A tryptophan in a loop, among phenylalanines and arginines, was the most distinctive residue at the site considered here. It belonged to a DUF192 domain-containing protein from unclassified Candidatus Hadarchaeia, and the binder was a nanobody. Every structure and binding outcome below was a prediction, with no measured affinity behind it.

Target, possibly one domain of the protein: MRLVNLTTGKLLASEVELADTFWRRFRGLMLRGKFQQGKALLFKFPKPGRRSVHMWFVRFSIDLVYLDSSFRVVELRAQLKPWRFYRPRATVSYLIELPAGTISRVRVEVGHEISLEGKR

Starting nanobody: QVQLQESGGGLVQAGGSLRLSCAVSGSISSLNILGWYRQAPGKQREFVASILSDGITEYRDSVKGRFTISRDNAKNTVYLQMNSLKPEDTAVYYCNALPASEGHPGDTDLYWGQGTQVTVSS

Predicted starting complex, target first:
Amino acid sequence: MRLVNLTTGKLLASEVELADTFWRRFRGLMLRGKFQQGKALLFKFPKPGRRSVHMWFVRFSIDLVYLDSSFRVVELRAQLKPWRFYRPRATVSYLIELPAGTISRVRVEVGHEISLEGKR
Amino acid sequence: QVQLQESGGGLVQAGGSLRLSCAVSGSISSLNILGWYRQAPGKQREFVASILSDGITEYRDSVKGRFTISRDNAKNTVYLQMNSLKPEDTAVYYCNALPASEGHPGDTDLYWGQGTQVTVSS
């Protein structure tokens, strides 16, 4: 599975992990040794809401891309450091966690439309 | 709702020990993350220690080997045993918790206690 910015045509991630269960959402990136460029963790939430991210037990910085129910970027946070906490202002249906620097490298902006595409 | 109350702070000489307690009320599950942060005057609040429900712990490097975090789920309490205290450990110590009432990150903020003062004299 791939995450593509339809607005710009740029690839956000080539290897997407789904956080589609309570346990996967709770654990997230905790206790992992690395989070390589080209990877993403995609959260789908049961209900729209403001979805805080904690970096407890996360050993590397990450970028956050918050999406509404139409997979449109509504909020961004770059370079969220270990042991920090971020509470977004937007109500969201999805969250993409990406290696730090991805937002800048592929120029993700609020209003961009994202697509989750099937194979490889 | 989760409420947190710290206790056990005080004045101690360098090399001494203190044990901080944090009584946690409200819904606690095995999935909560509990931790300790501290803030010295004029400095940013900083991570000290954290513990997962399965007992996995992490510490700030400067306190490893001196501080031990633990939890007692039967008493709804998290502890910070602080040994070999140094003047640079002087700060207000805060307990915090990530709620797990809905089983995923939700709309709630992190919960913080009011803090307990630890003062280490030389």

Numbering ran sequentially along each chain, without an antibody numbering scheme. All mutations were in the nanobody, and each trial was compared with the parent sequence, the best design up to that point. The starting nanobody could not be placed on the target with confidence.

## Trial 1: L31F

L31F put an aromatic ring in CDR1, where the leucine had no reliable contacts to read. Predicted binding was essentially unchanged. The nanobody's placement remained uncertain, and the leucine stayed.

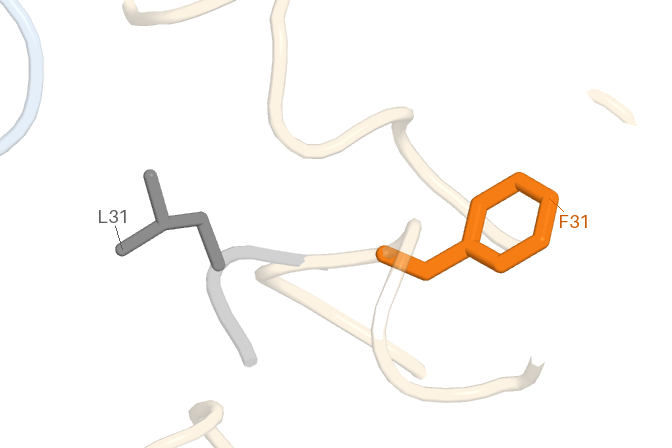
L31F, with the old binder laid onto the new pose and no target residue near enough to draw; in close-ups the old side chain is gray, the new one orange and target residues blue. Each close-up shows one of several predicted models, with close polar atoms joined by dashes; the text counts only contacts that most of the models share.

## Trial 2: I33E

I33E exchanged a hydrophobic CDR1 residue, also without assignable partners, for an acidic one. The mutation was computed to be unfavorable. Burying a carboxylate is costly, but with neither complex well defined, that explanation was only a guess.

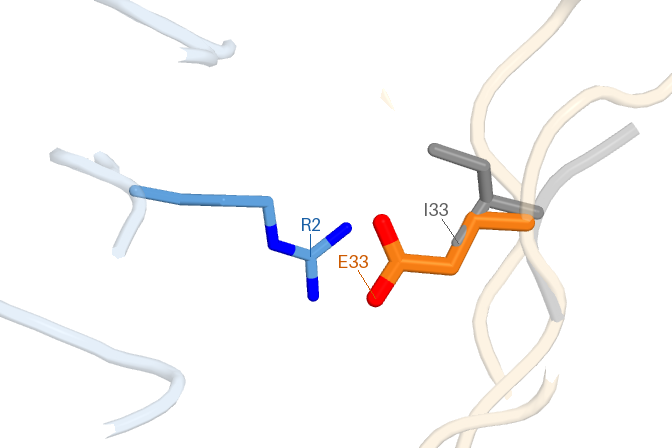
I33E with target R2, the old binder laid onto the new pose.

## Trial 3: T108I

In CDR3, T108I replaced the hydroxyl of a threonine whose contacts were unknown with an ethyl group. This was predicted to boost binding, and the variant became the parent sequence. A credible pose emerged, with I108 grazing target S52, F85 and R87. Extra nonpolar surface near F85 may have helped, although such light contact hardly explained the whole effect.

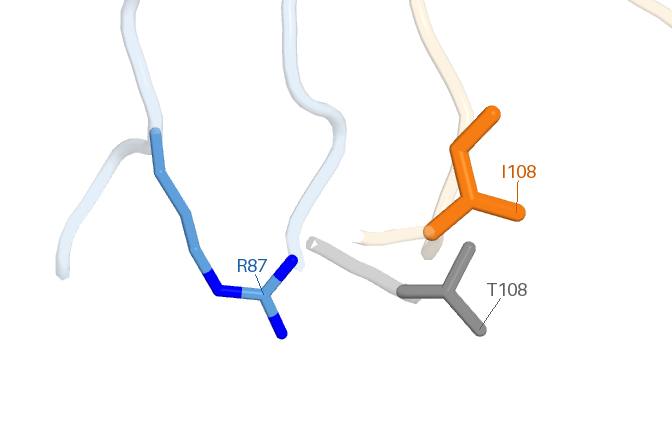
T108I with target R87.

## Trial 4: S53Q

S53Q lengthened a CDR2 serine that had no lasting contact with the target. The computed effect was neutral. Glutamine found no consistent partner either, suggesting that this position contributed little, and it was not kept.

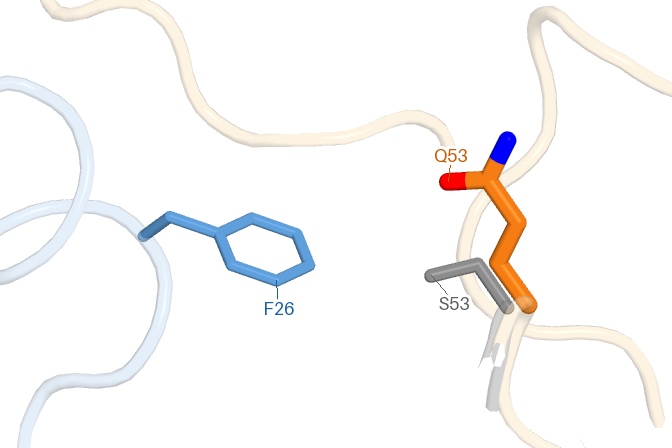
S53Q with target F26.

## Trial 5: S50Y

The small CDR2 residue S50 lay against target F57 and W83, and S50Y put a large ring in its place. Binding was predicted to diminish, and the pose became unreliable. Aromatic neighbors can suit a tyrosine, but here they probably left room only for a small side chain.

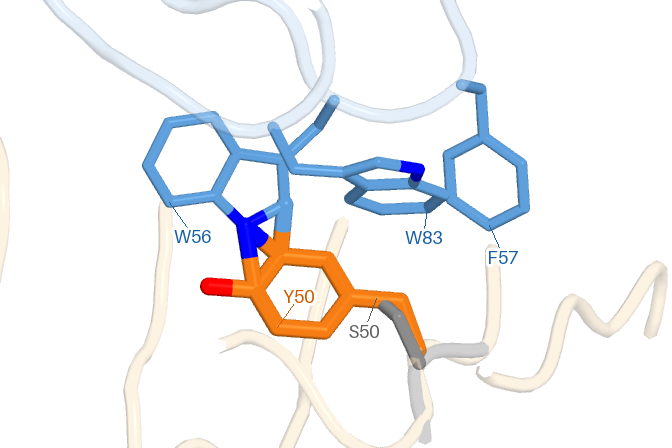
S50Y with target W56, F57 and W83.

## Trial 6: P105L

P105L altered a CDR3 proline nestled among target F43, F45, R51, V53 and L95. The exchange was computed to be unfavorable, leaving no dependable placement. Leucine matched the largely hydrophobic surroundings, so its branched shape may have been the difficulty.

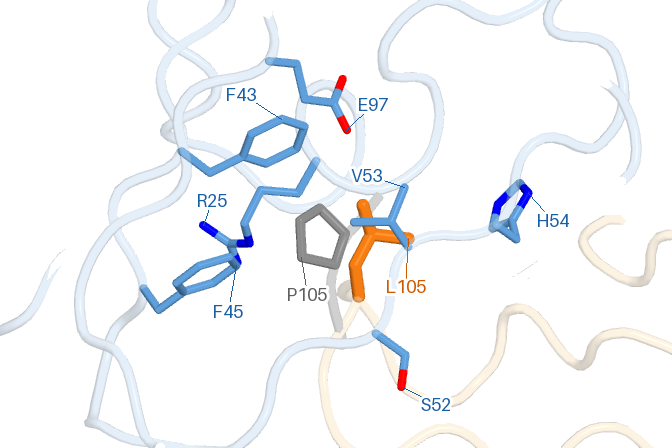
P105L with target F43, F45, V53 and nearby residues.

## Trial 7: I33V

I33V removed a single carbon from the CDR1 isoleucine, which in the parent sequence rested on target W56 and F57. Even this small trim was predicted to diminish binding, and the model lost its settled pose. The full reach of isoleucine was probably needed against those rings, a nonpolar setting that would also account for the earlier glutamate result.

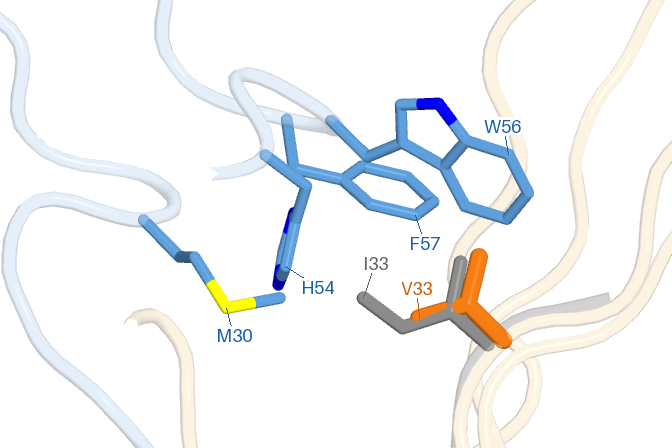
I33V with target M30, H54, W56 and F57.

## Trial 8: I33L+L98I

I33L+L98I swapped two isomeric side chains. Binder I33 had touched target W56 and F57, while L98 in CDR3 had touched target H54 and W56. The pair was computed to be unfavorable, and the complex was no longer well defined. Size and hydrophobicity were conserved, so the position of branching around W56 likely mattered, though neither mutation could be singled out.

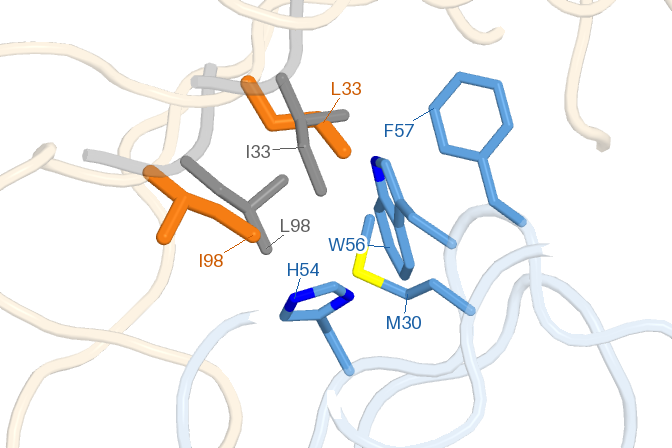
I33L+L98I with target M30, H54, W56 and F57.

## Trial 9: L52R+L98G

L52R+L98G placed a charge on the CDR2 residue that covered target M30 and F57, and removed the side chain that met target H54 and W56. Together they were predicted to diminish binding. No trustworthy pose remained, and lost hydrophobic packing at either position, or both, could have been responsible.

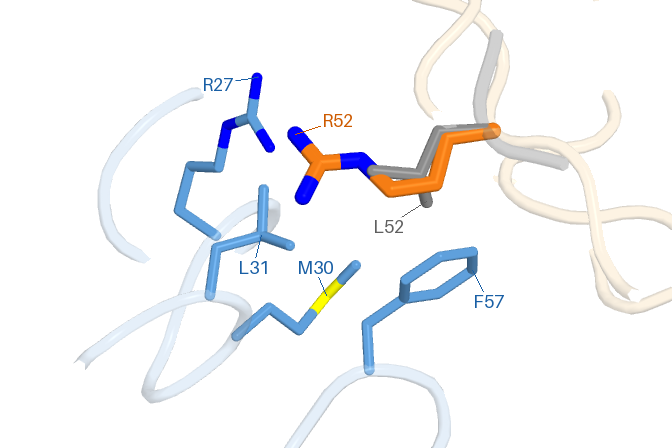
L52R with target R27, M30, L31 and F57, the variant laid onto the earlier design's pose.

## Trial 10: P105K

P105K put a long, charged side chain where the proline had met target F43, F45, R51, V53 and L95. Predicted binding held about level, so the parent sequence stayed.

The lysine kept those partners except R51 and formed a salt bridge with target E97. Elsewhere, binder I108 settled against target F85, while binder D107 lost its salt bridge to target R87. Gains and losses may have cancelled. Unlike leucine, lysine offered an unbranched chain and a tip able to pair with an acid, which might explain why it was tolerated.

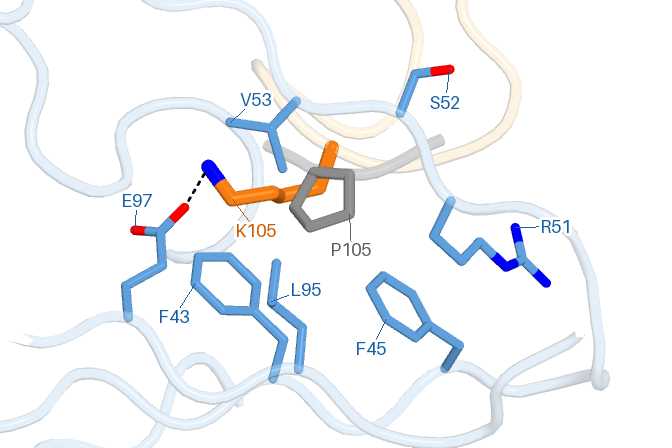
P105K with target F43, F45, V53, L95, E97 and nearby residues.

## Trial 11: L98W

L98W greatly enlarged the residue lying against target H54 and W56. It was computed to be unfavorable, and the docking became uncertain. The indole was probably too bulky, and a close fit for leucine would also agree with the paired trials containing isoleucine or glycine here.

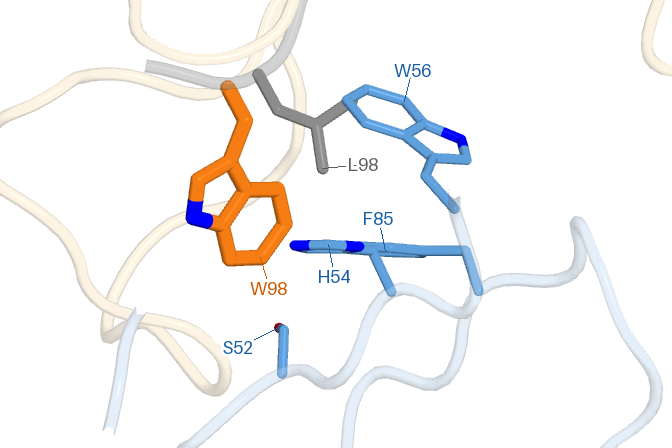
L98W with target S52, H54, W56 and F85.

## Trial 12: L52Y+E58L

L52Y+E58L changed two CDR2 residues. L52 had contacted target M30 and F57, while E58 had lain along target F57 and W83 and formed a salt bridge with target R59. The combination was predicted to diminish binding sharply, with no convincing pose left. Crowding by tyrosine and loss of the charge pair were both plausible, but could not be separated.

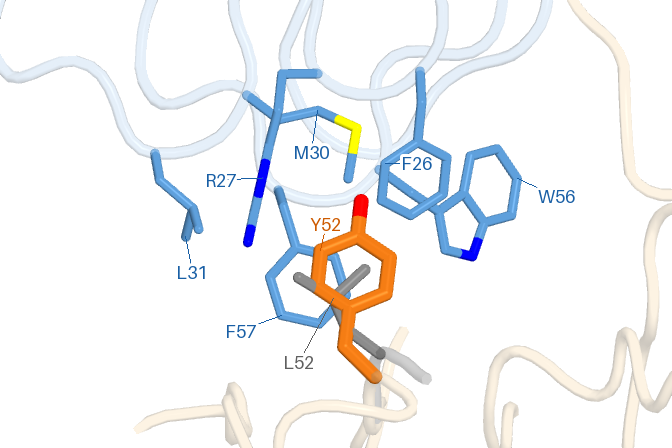
L52Y with target M30, F57 and nearby residues, the variant laid onto the earlier design's pose.

## Trial 13: E58M

E58M substituted an uncharged chain of similar length for the glutamate beside target F57, W83 and R59. On its own, this mutation was computed to be unfavorable, and the placement became doubtful. Methionine could in principle cover the rings but, like leucine, could not pair with R59, which suggested that the carboxylate mattered in this parent sequence.

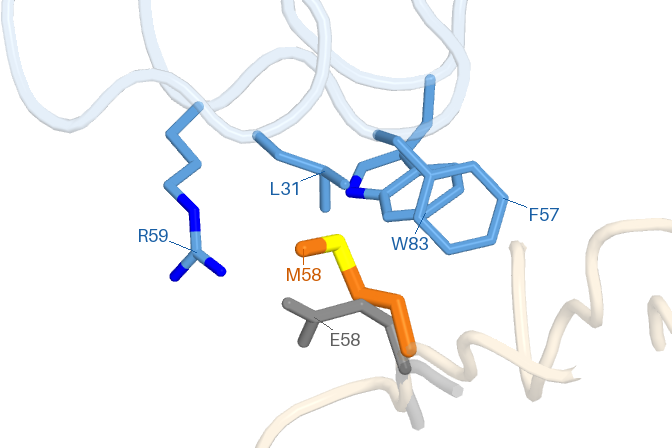
E58M with target L31, F57, R59 and W83.

## Trial 14: L52G

L52G deleted the side chain that rested on target M30 and F57. The change was computed to be strongly unfavorable, and the nanobody had no secure placement. Glycine probably left a hydrophobic gap and may have loosened CDR2. Every variant lacking this leucine had fared worse, consistent with a need for a medium-sized nonpolar residue.

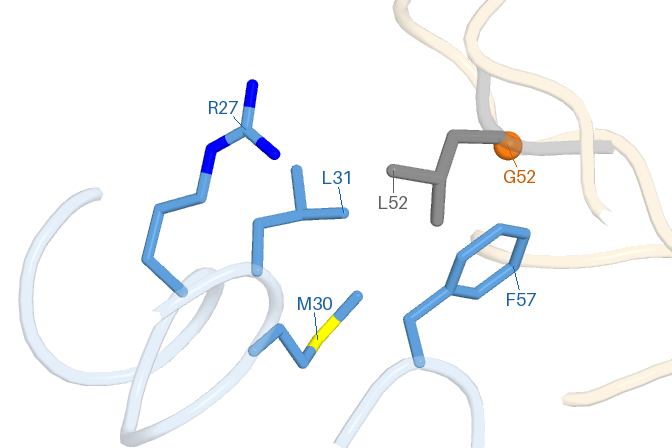
L52G with target R27, M30, L31 and F57, the variant laid onto the earlier design's pose.

## Trial 15: S101Q

S101Q extended a CDR3 serine that only brushed target F26. It made no appreciable difference to predicted binding and was not carried forward. The glutamine skimmed target F22 instead, and binder A100 came against F26, apparently a rearrangement with little net benefit.

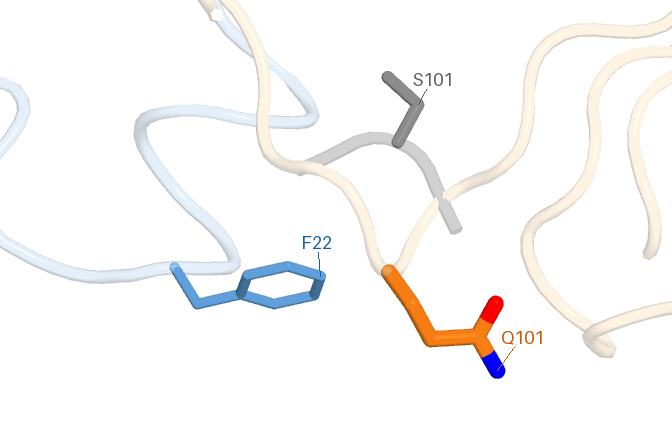
S101Q with target F22, the old binder laid onto the new pose.

## Trial 16: D54S+G103D

D54S+G103D removed an acid from CDR2 and added one to CDR3. Binder D54 had formed a salt bridge with target R27, and G103 had lightly touched target R25. The pair was predicted to boost binding greatly and became the new parent sequence.

Neither new residue held a steady contact with the target. Instead the pose shifted: binder N96 gained a hydrogen bond to target W56, binder A100 met target F22 and W23, and binder P105 lost its packing against target R51. The benefit thus seemed indirect, perhaps from releasing the R27 pairing or reshaping CDR3, and could not be assigned to either mutation.

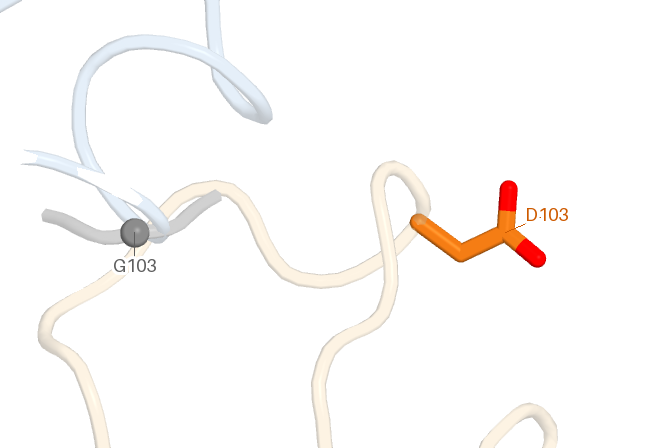
G103D, with the old binder laid onto the new pose and no target residue near enough to draw.

## Trial 17: E102D+I108T

E102D+I108T shortened one CDR3 residue and restored the original threonine at another. E102 had lain against target F22 and W23, hydrogen bonding to the latter, and I108 had come to rest on target F26. These mutations were computed to be strongly unfavorable.

D102 reached only F22, and T108 had no stable partner. Binder N96 also lost its bond to target W56, and binder A100 left target W23. The earlier gain from T108I made the reversion a likely contributor, but the shorter acid could have shared the cost.

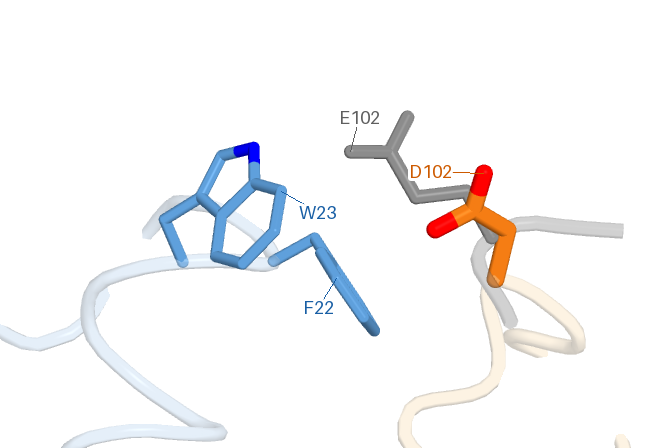
E102D with target F22 and W23.

## Trial 18: P99R

P99R replaced a rigid CDR3 proline, in slight contact with target F26, with a flexible, positively charged residue. It was predicted to boost binding and was kept.

The arginine likewise only grazed F26. Binder A100 lost contact with target W23, while binder E102 lost its packing against target F22 and its hydrogen bond to W23. These contacts did not explain the gain, which might have come from a freer loop backbone.

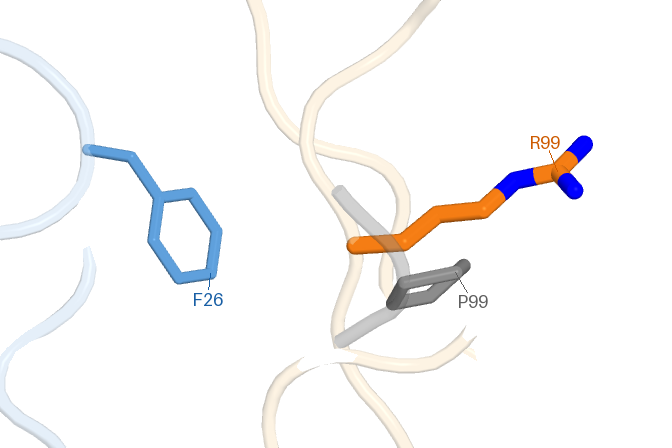
P99R with target F26.

## The resulting design and its interface

The best design carried D54S+P99R+G103D+T108I. It was predicted to bind far better than the starting nanobody, with a confidently modelled interface.

Final nanobody: QVQLQESGGGLVQAGGSLRLSCAVSGSISSLNILGWYRQAPGKQREFVASILSSGITEYRDSVKGRFTISRDNAKNTVYLQMNSLKPEDTAVYYCNALRASEDHPGDIDLYWGQGTQVTVSS

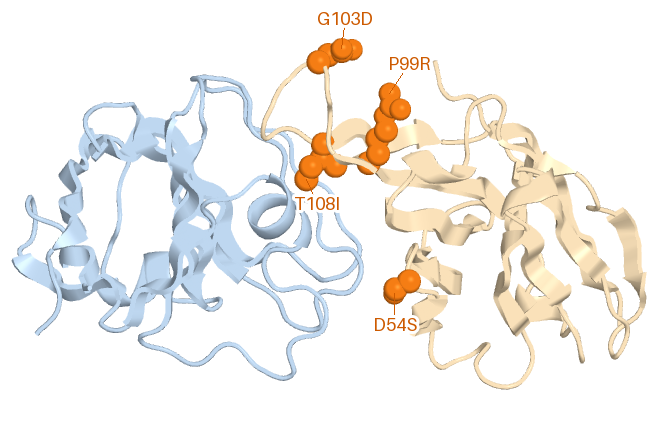
The whole final complex, with the target pale blue, the binder pale orange and side chains that differ from the start as orange spheres.

The predictions favored closely fitted aliphatic side chains around target W56 and F57. Binder I33 covered both, along with target F26 and M30. Binder L52 met target M30 and F57, and binder L98 met target H54 and W56. A small serine suited binder position 50, against target F57 and W83. Glutamate was preferred at position 58 beside the same rings, although its salt bridge to target R59 was not seen in the final model.

In CDR3, the predictions favored isoleucine over threonine at position 108, which finally contacted target F26, S52, H54 and F85. Polar contacts complemented this packing: binder N96 hydrogen bonded to target W56, the backbone of binder P105 to target R51, and binder D107 to target S52 while pairing with R87. Framework Y37 and F47 and CDR3 L110 added cover over target W56, W83 and F85, but were never varied.

The changes to avoid, by these predictions, were large rings at binder positions 50 and 98, trimming I33 or L52, removing the charge of E58, and leucine at 105. Variants that put a charge at 33 or 52, or swapped the branching at 33 and 98, also fared worse. The predicted gains came from CDR2 and CDR3 mutations that left the closely fitted residues around target W56 and F57 in place.